# Fitting a Helical Minibinder to a Cro/CI Family Regulator

A surface that mixes small aliphatic side chains with aromatic rings, amides and a carboxylate poses a twofold problem: a binder has to cover the nonpolar parts while leaving the polar groups either paired or hydrated. The site considered here is such a surface, on a Cro/CI family transcriptional regulator from Comamonadaceae.

Target sequence: MNALDIAIKNAGGVGKLAAAIGVGQPVVSNWRARGTTPDAVHCVAIERATSGVVTRQALRPEDWHLIWPELLAGAGAEAVTQEPAHG

Starting minibinder, 92 residues: SANEVVMVGTLLSVLKALRKGQPLLFRKLVRYFIRFTKKHKLKFSKSSISKIVSKMKKSGFSSKEVKKVEKILKKNAKDPKKAVKAVIKALQ

Computed backbone of the complex, before any changes:
């Protein structure tokens, strides 16, 4: 089960995840159907919607380190680096 | 689990950085992998090893490289730190 499927189950379904992150249900359905990764903005939203159960690193496991290089320093103690300081 | 997904993806990124000769990124990814797997007490499962093998094939690693990595991960499944160090040594 991939990270998106875990996020959908955590939210209680495709429709509930879509509502929680502010997109139409077809957007989430397309990610799942095509096996595509959500863009960076939606990865952050999904992480928040799942209360950190599904992280942005889990949603983009192959390139999160290019998008959020600051997270490479925080593998130990830091749960989230999305403080308002930059984004 | 979501943490297992991150472990698999980070290992793949380590291997890609090693292949591409990106030493600063490589060292940061290895450090992250070791810290992350220790923090979450992760071990390689049969499923996670199978996913790593599949992703390596899709990323253009040779059959010889894939077999080496698979053998090492199976041998060191309970110790991701030892496993990643051994994989790096085998592919250098």
């Amino acid at each position: 089960m991939n990270a998106l499927d875990i996020a959908i189950k955590n939210a209680g379904g495709v429709g509930k995840l879509a509502a929680a992150i502010g997109v139409g249900q077809p957007v989430v359905s397309n990610w799942r159907a095509r096996g595509t990764t959500p863009d960076a903005v939606h990865c952050v939203a999904i992480e928040r919607a799942t209360s950190g159960v599904v992280t942005r690193q889990a949603l983009r496991p192959e390139d999160w380190h290019l998008i959020w290089p600051e997270l490479l320093a925080g593998a130990g103690a830091e749960a989230v680096t999305q403080e308002p300081a930059h984004g | 689990s979501a943490n297992e997904v991150v472990m698999v993806g980070t290992l793949l990124s380590v291997l890609k950085a090693l292949r591409k000769g990106q030493p600063l990124l490589f060292r940061k990814l290895v450090r992250y992998f070791i810290r992350f797997t220790k923090k979450h007490k992760l071990k390689f499962s049969k499923s996670s090893i199978s996913k790593i093998v599949s992703k390596m094939k899709k990323s253009g690693f040779s059959s010889k490289e894939v077999k080496k990595v698979e053998k090492i991960l199976k041998k060191n499944a309970k110790d991701p730190k030892k496993a990643v160090k051994a994989v790096i040594k085998a592919l250098q």

All structures, and the effect of every swap, are inferred from computational predictions rather than measured.

In the starting model, binder helix 1 lies against target Q57, A58, P61 and E62. Helix 2 meets target Q57, W64, H65 and much of the stretch from L71 to G76. Binder K16 in helix 1 and K55 in helix 3 form salt bridges with target E62. Each step alters the current lead, meaning the best design so far, which is initially the starting sequence.

## 1. L29Q and R35V

Both swaps fall in helix 2, where L29 rests against target H65 and L72, and R35 touches target A75 and hydrogen-bonds to the backbone of A73. Against the current lead, predicted binding is far weaker.

The variant cannot be placed reliably on the target, so its contacts are unknown. Burying a polar amide in place of leucine may be costly, as may losing the arginine's reach, but this step does not separate the two.

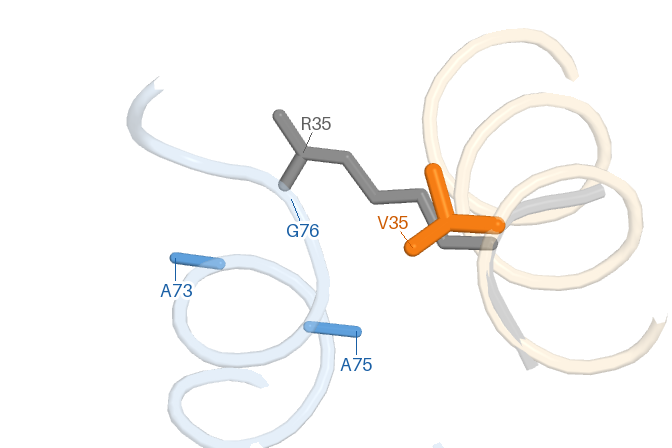
The R35V swap, with the old side chain in gray, the new one in orange, and target A73, A75 and G76 in blue. Only one of the repeated predictions is pictured each time, with dashes for its possible hydrogen bonds; the text goes by what most predictions agree on, which may be fewer bonds.

## 2. V5F

V5, in helix 1, sits against target A58 and P61. With phenylalanine there, the variant's modelled binding outperforms the current lead, and V5F is carried forward.

The ring takes different partners, target N2, A3 and I6, while binder K55 gains packing against target E62. The likely benefit is that a larger nonpolar side chain covers surface near the target's N-terminus that valine does not reach.

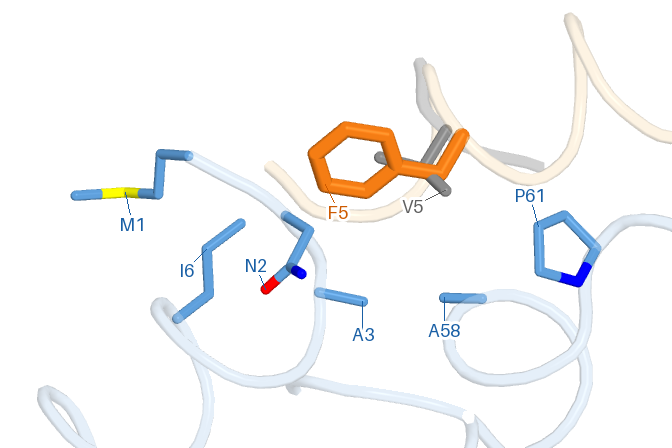
V5F among target M1, N2, A3, I6, A58 and P61.

## 3. K58R

K58, in helix 3, has no persistent contact with the target. In computed binding, K58R against the current lead is a tie, and the swap is not kept.

Arginine likewise finds no steady partner. Exchanging one positive side chain for another away from the interface presumably changes little that the target encounters.

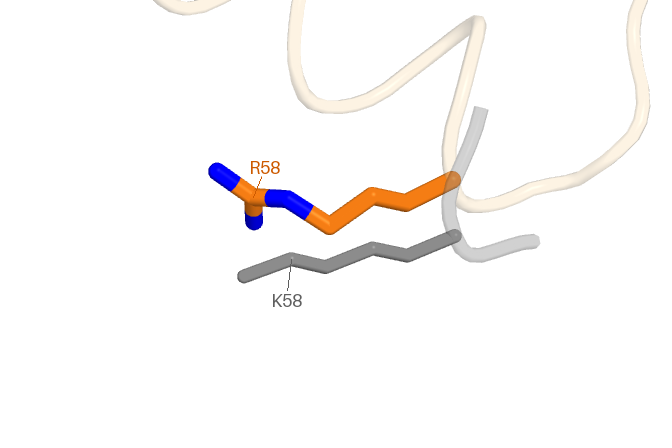
K58R, with no target residue near enough to be drawn.

## 4. R35E

In the current lead, R35 lies against target A75, and this swap reverses its charge. Predicted binding is about equivalent, so arginine stays.

The glutamate only grazes target A75. That both a charge reversal and a looser contact are tolerated suggests that this position contributes little.

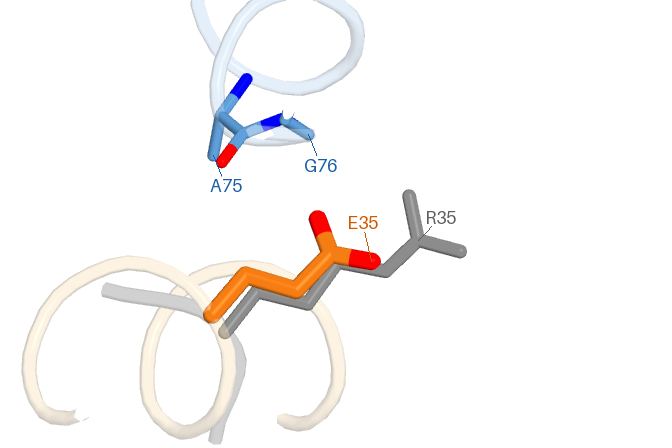
R35E beside target A75 and G76.

## 5. Y32R

Y32, in helix 2, is surrounded by target W64, L72 and A75. In expected binding, the arginine variant underperforms the current lead by a wide margin.

No dependable bound arrangement emerges. A reasonable inference is that a flexible, charged side chain is a poor substitute for a flat ring among these largely nonpolar neighbors.

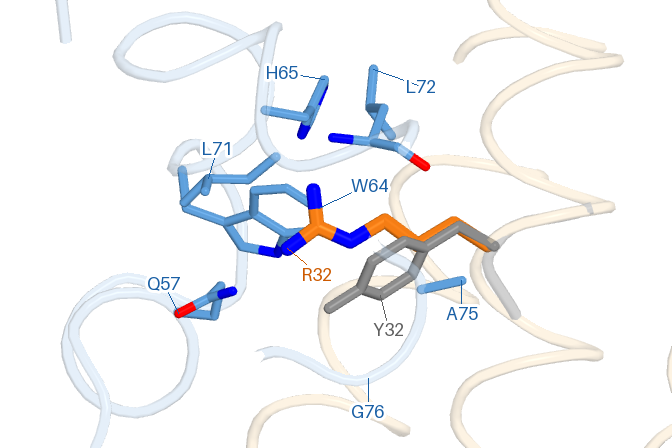
Y32R, laid onto the earlier design's pose, with target Q57, W64, H65, L71, L72, A75 and G76.

## 6. T10F

T10, in helix 1, makes glancing contact with target P61 and W64. When T10F is compared with the current lead, the predicted binding advantage goes heavily to the lead.

The variant's placement is too uncertain to give contacts. The space beside threonine may simply be too small for a phenyl ring, which would then hold the two surfaces apart.

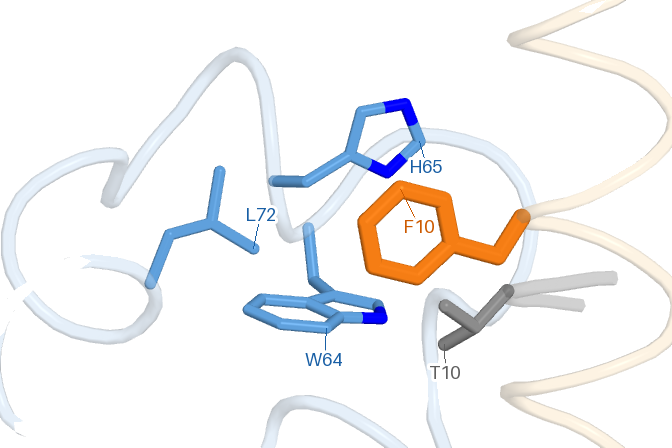
T10F near target W64, H65 and L72.

## 7. R35L

Leucine now replaces R35, the helix 2 residue that touches target A75. Modelled binding is roughly equivalent to that of the current lead, which is retained.

Leucine keeps the contact with target A75, and binder R31 gains a hydrogen bond to the backbone of target A73, without evident net benefit. Position 35 appears to accept positive, negative and nonpolar side chains alike.

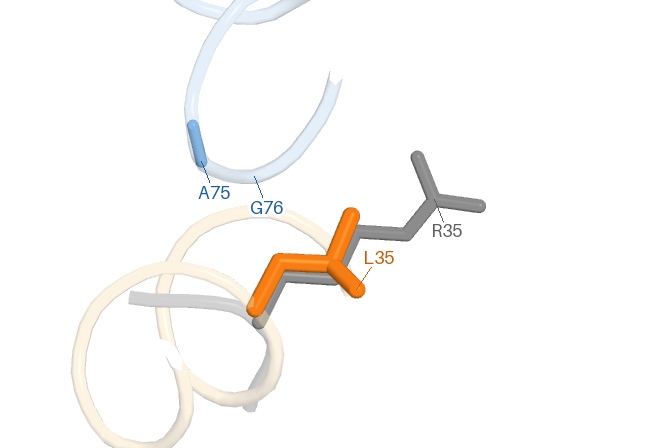
R35L next to target A75 and G76.

## 8. G9Q and F36Y

G9, in helix 1, brushes target P61, while F36, in helix 2, rests on target G76. With both swaps, computed binding falls far short of the current lead.

The prediction settles on no trustworthy complex. Glutamine may crowd a close approach that glycine allows, or the added tyrosine hydroxyl may be poorly accommodated; either or both could be responsible.

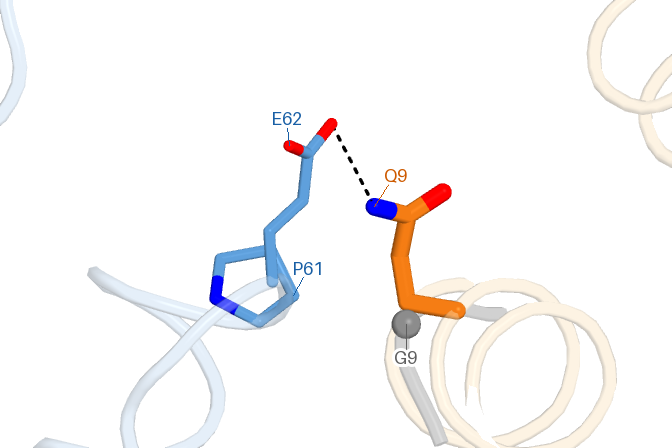
G9Q facing target P61 and E62.

## 9. V6I and F36H

V6, in helix 1, contacts target Q57 and A58, and is swapped here together with F36, the neighbor of target G76. In predicted binding, the current lead has a large advantage.

Isoleucine keeps valine's partners, whereas histidine leaves target G76 and only skims A75. This hints that the smaller, more polar ring is the difficulty, although the extra bulk at position 6 cannot be excluded.

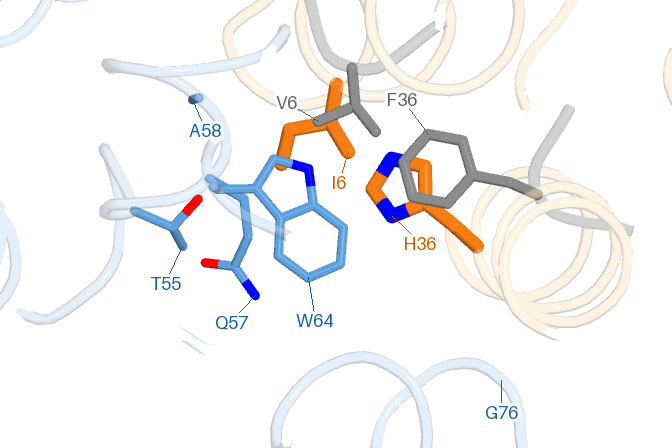
V6I and F36H with target T55, Q57, A58, W64 and G76.

## 10. S13Q and Y32F

S13, in helix 1, lightly touches target E62 and H65, and Y32 lies against target W64, L72 and A75. With the first lengthened and the second stripped of its hydroxyl, expected binding is weaker than the current lead's.

Phenylalanine preserves the ring's packing. Glutamine presses against target E62 and H65 and hydrogen-bonds to the E62 backbone, but binder K16 loses its salt bridge to that glutamate. The new contact may displace a more valuable one, or the missing hydroxyl may matter.

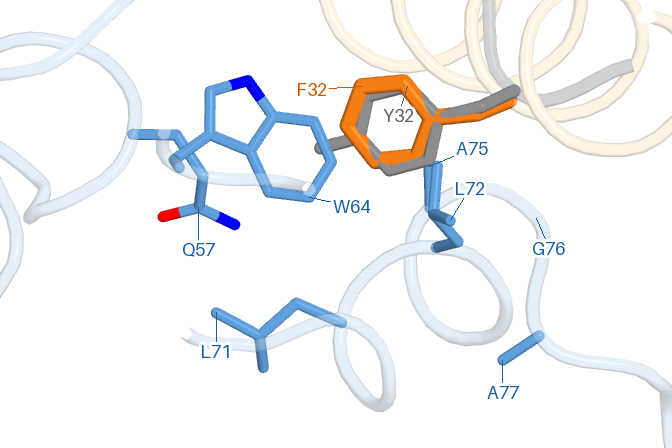
Y32F among target Q57, W64, L71, L72, A75, G76 and A77.

## 11. F5M and F36E

Two binder rings are replaced: F5, which covers target N2, A3 and I6, and F36, which meets target G76. The variant's modelled binding greatly underperforms the current lead.

Methionine holds target N2 and A3 but not I6, glutamate finds no lasting contact, and binder Y32 loses target A75. Reduced nonpolar coverage is a plausible cause, though it cannot be apportioned between the swaps.

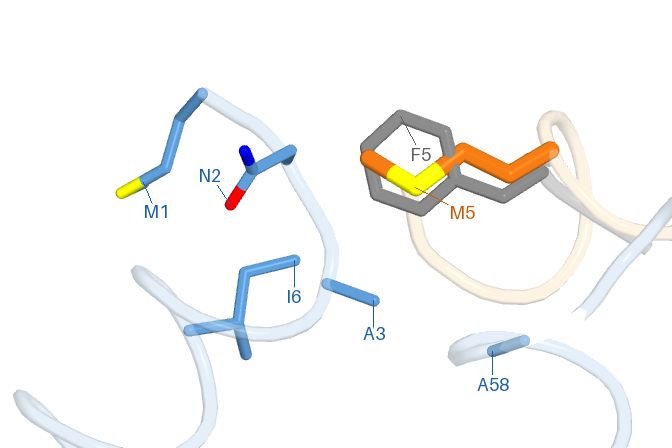
F5M near target M1, N2, A3, I6 and A58.

## 12. Y32E

Glutamate takes the place of Y32 against target W64, L72 and A75. The advantage in computed binding lies with the current lead, and it is large.

The new side chain still reaches target W64 and L72 but not A75, and binder L25 loses its contact with target H65. Since either charge fares badly here, the position probably needs a broad, neutral ring that is easy to remove from water.

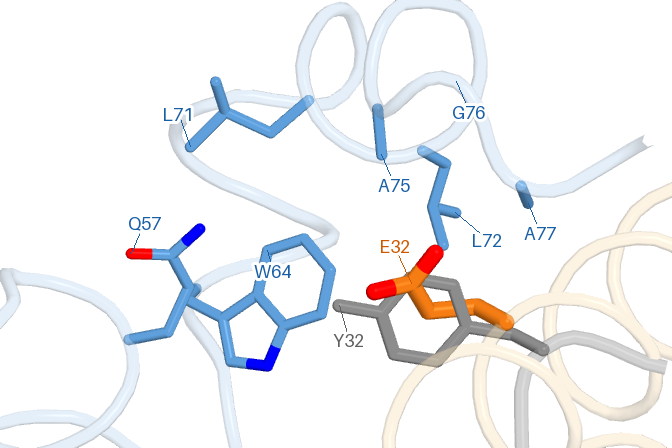
Y32E with target Q57, W64, L71, L72, A75, G76 and A77.

## 13. R35Q and F36K

These adjacent helix 2 residues touch target A75 and G76, respectively. With both swapped, predicted binding is much weaker than that of the current lead.

Glutamine makes only marginal contact with target A79, and lysine has no stable partner. Given the tolerance of position 35 in steps 4 and 7, losing F36 is the likelier cause, although that swap is not tested alone.

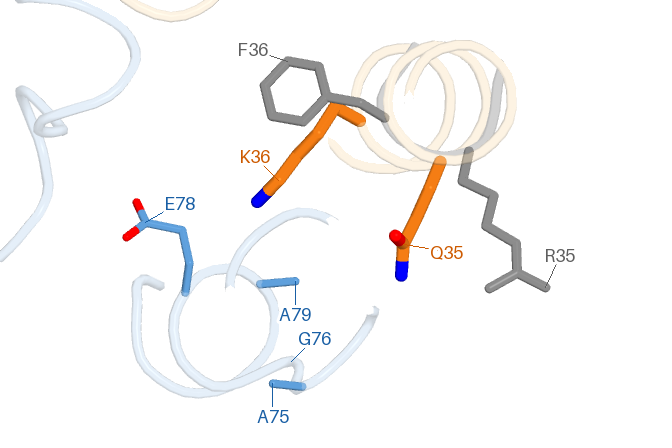
R35Q and F36K beside target A75, G76, E78 and A79.

## 14. S13V

S13, at the fringe of target E62 and H65, becomes valine. The variant's expected binding parallels the current lead, and serine is kept.

Valine packs more fully against both target residues, yet this brings no clear gain. Perhaps covering polar groups with a nonpolar side chain costs about as much as the closer fit returns.

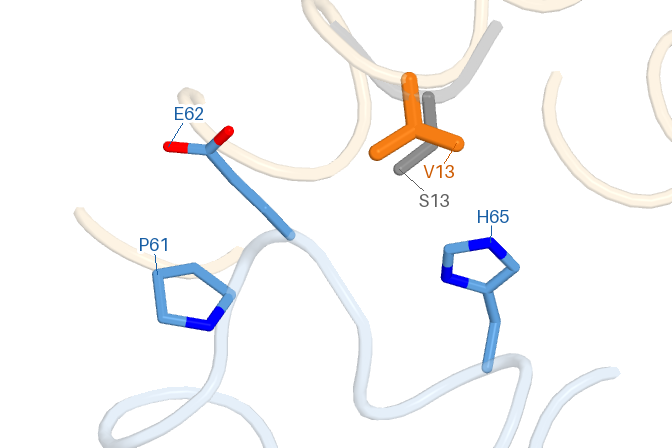
S13V opposite target P61, E62 and H65.

## 15. F5I and L25M

F5 lies on target N2, A3 and I6, while L25, in helix 2, touches target H65. In modelled binding, the advantage goes to the variant, which becomes the current lead with both swaps.

Isoleucine gives up target I6 but keeps N2 and A3 and recovers A58 and P61, the partners of the original valine. Methionine retains target H65 and extends to L72, while binder K55 loses its packing on target E62 but keeps the salt bridge. Each new side chain spans separate parts of the target, which may explain the gain, but neither can be credited alone.

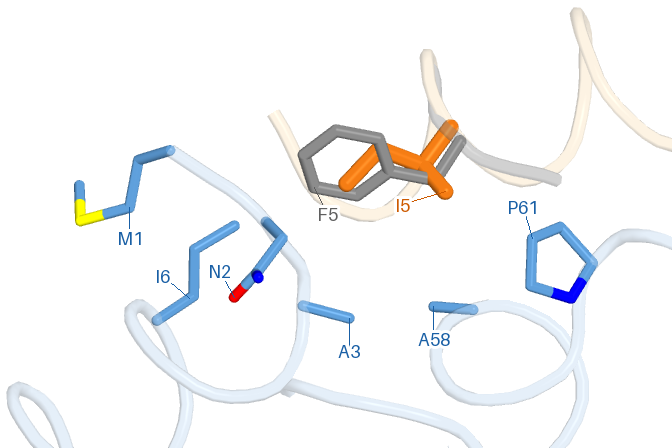
F5I among target M1, N2, A3, I6, A58 and P61.

## 16. L29T

L29, in helix 2, sits against target H65 and L72. With threonine in its place, computed binding is far weaker than the current lead's.

The shorter side chain scarcely reaches either partner, and binder Y32 loses the hydrogen bond that it makes to target Q57 in the current lead. Leucine's length and nonpolar character seem to seat this part of the helix, a reading consistent with step 1.

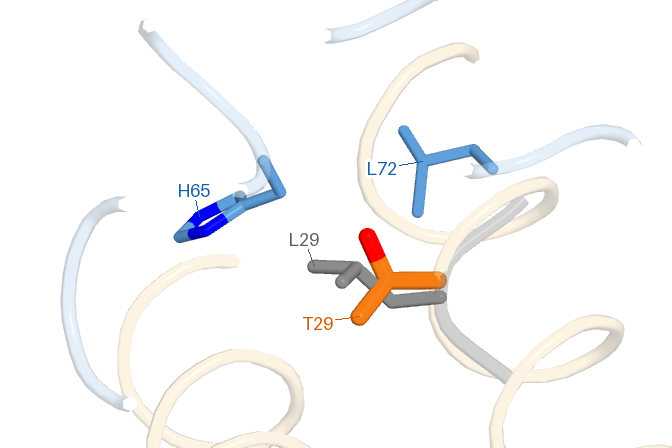
L29T facing target H65 and L72.

## 17. A2L and H40N

A2, in helix 1, just reaches target I6, V53 and A58, whereas H40, in helix 2, has no consistent target contact. The doubly swapped variant's predicted binding is on a par with the current lead, so neither swap is adopted.

Leucine settles against target A3, I6, V53, V54 and A58, and asparagine remains unengaged. Binder S13 gains a hydrogen bond to the backbone of target E62, while binder I5 loses target A3. The contacts do not explain why the broader footprint yields no improvement.

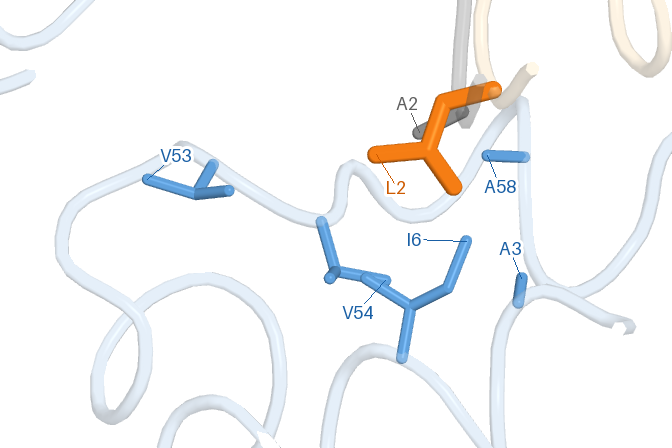
A2L with target A3, I6, V53, V54 and A58.

## The resulting design and what the site favors

The best design overall comes from step 15. It differs from the start by V5I and L25M, its interface is modelled with confidence, and it is predicted to bind far better than the starting minibinder.

Final sequence: SANEIVMVGTLLSVLKALRKGQPLMFRKLVRYFIRFTKKHKLKFSKSSISKIVSKMKKSGFSSKEVKKVEKILKKNAKDPKKAVKAVIKALQ

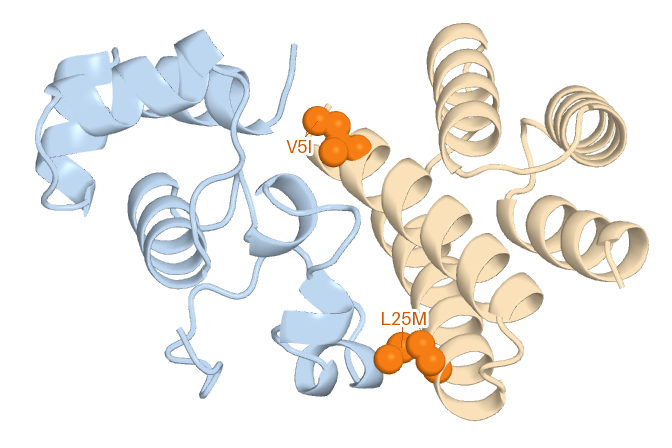
The whole final complex, with the target in pale blue, the binder in pale orange, and the side chains that differ from the start as orange spheres.

The predictions favor a largely nonpolar face on binder helix 2, laid across target W64, H65, L72 and A75. The clearest preferences are leucine at position 29 and a neutral aromatic ring at 32, where tyrosine also hydrogen-bonds to target Q57. Methionine at 25 and K28 add contact with target L72. F36 is best retained as well: it is not among the final design's main contacts, but every variant replacing it fares much worse, always alongside another swap.

On helix 1, the predictions favor a nonpolar residue at position 5 that reaches target N2 and A3, with isoleucine doing best when paired with M25. Binder V6 covers target Q57 and A58, L12 lies against target E62, and the positive K16 and K55 pair with that glutamate. Position 10 appears to need a small side chain, and the same may hold for 9.

The changes to avoid, according to these models, are a charge at binder position 32, a polar or shortened side chain at 29, a bulky ring at 10, and probably anything that displaces the K16 salt bridge. Positions 2, 35, 40 and 58 tolerate some variation, as does 13 with valine, but added contact alone does not ensure stronger predicted binding.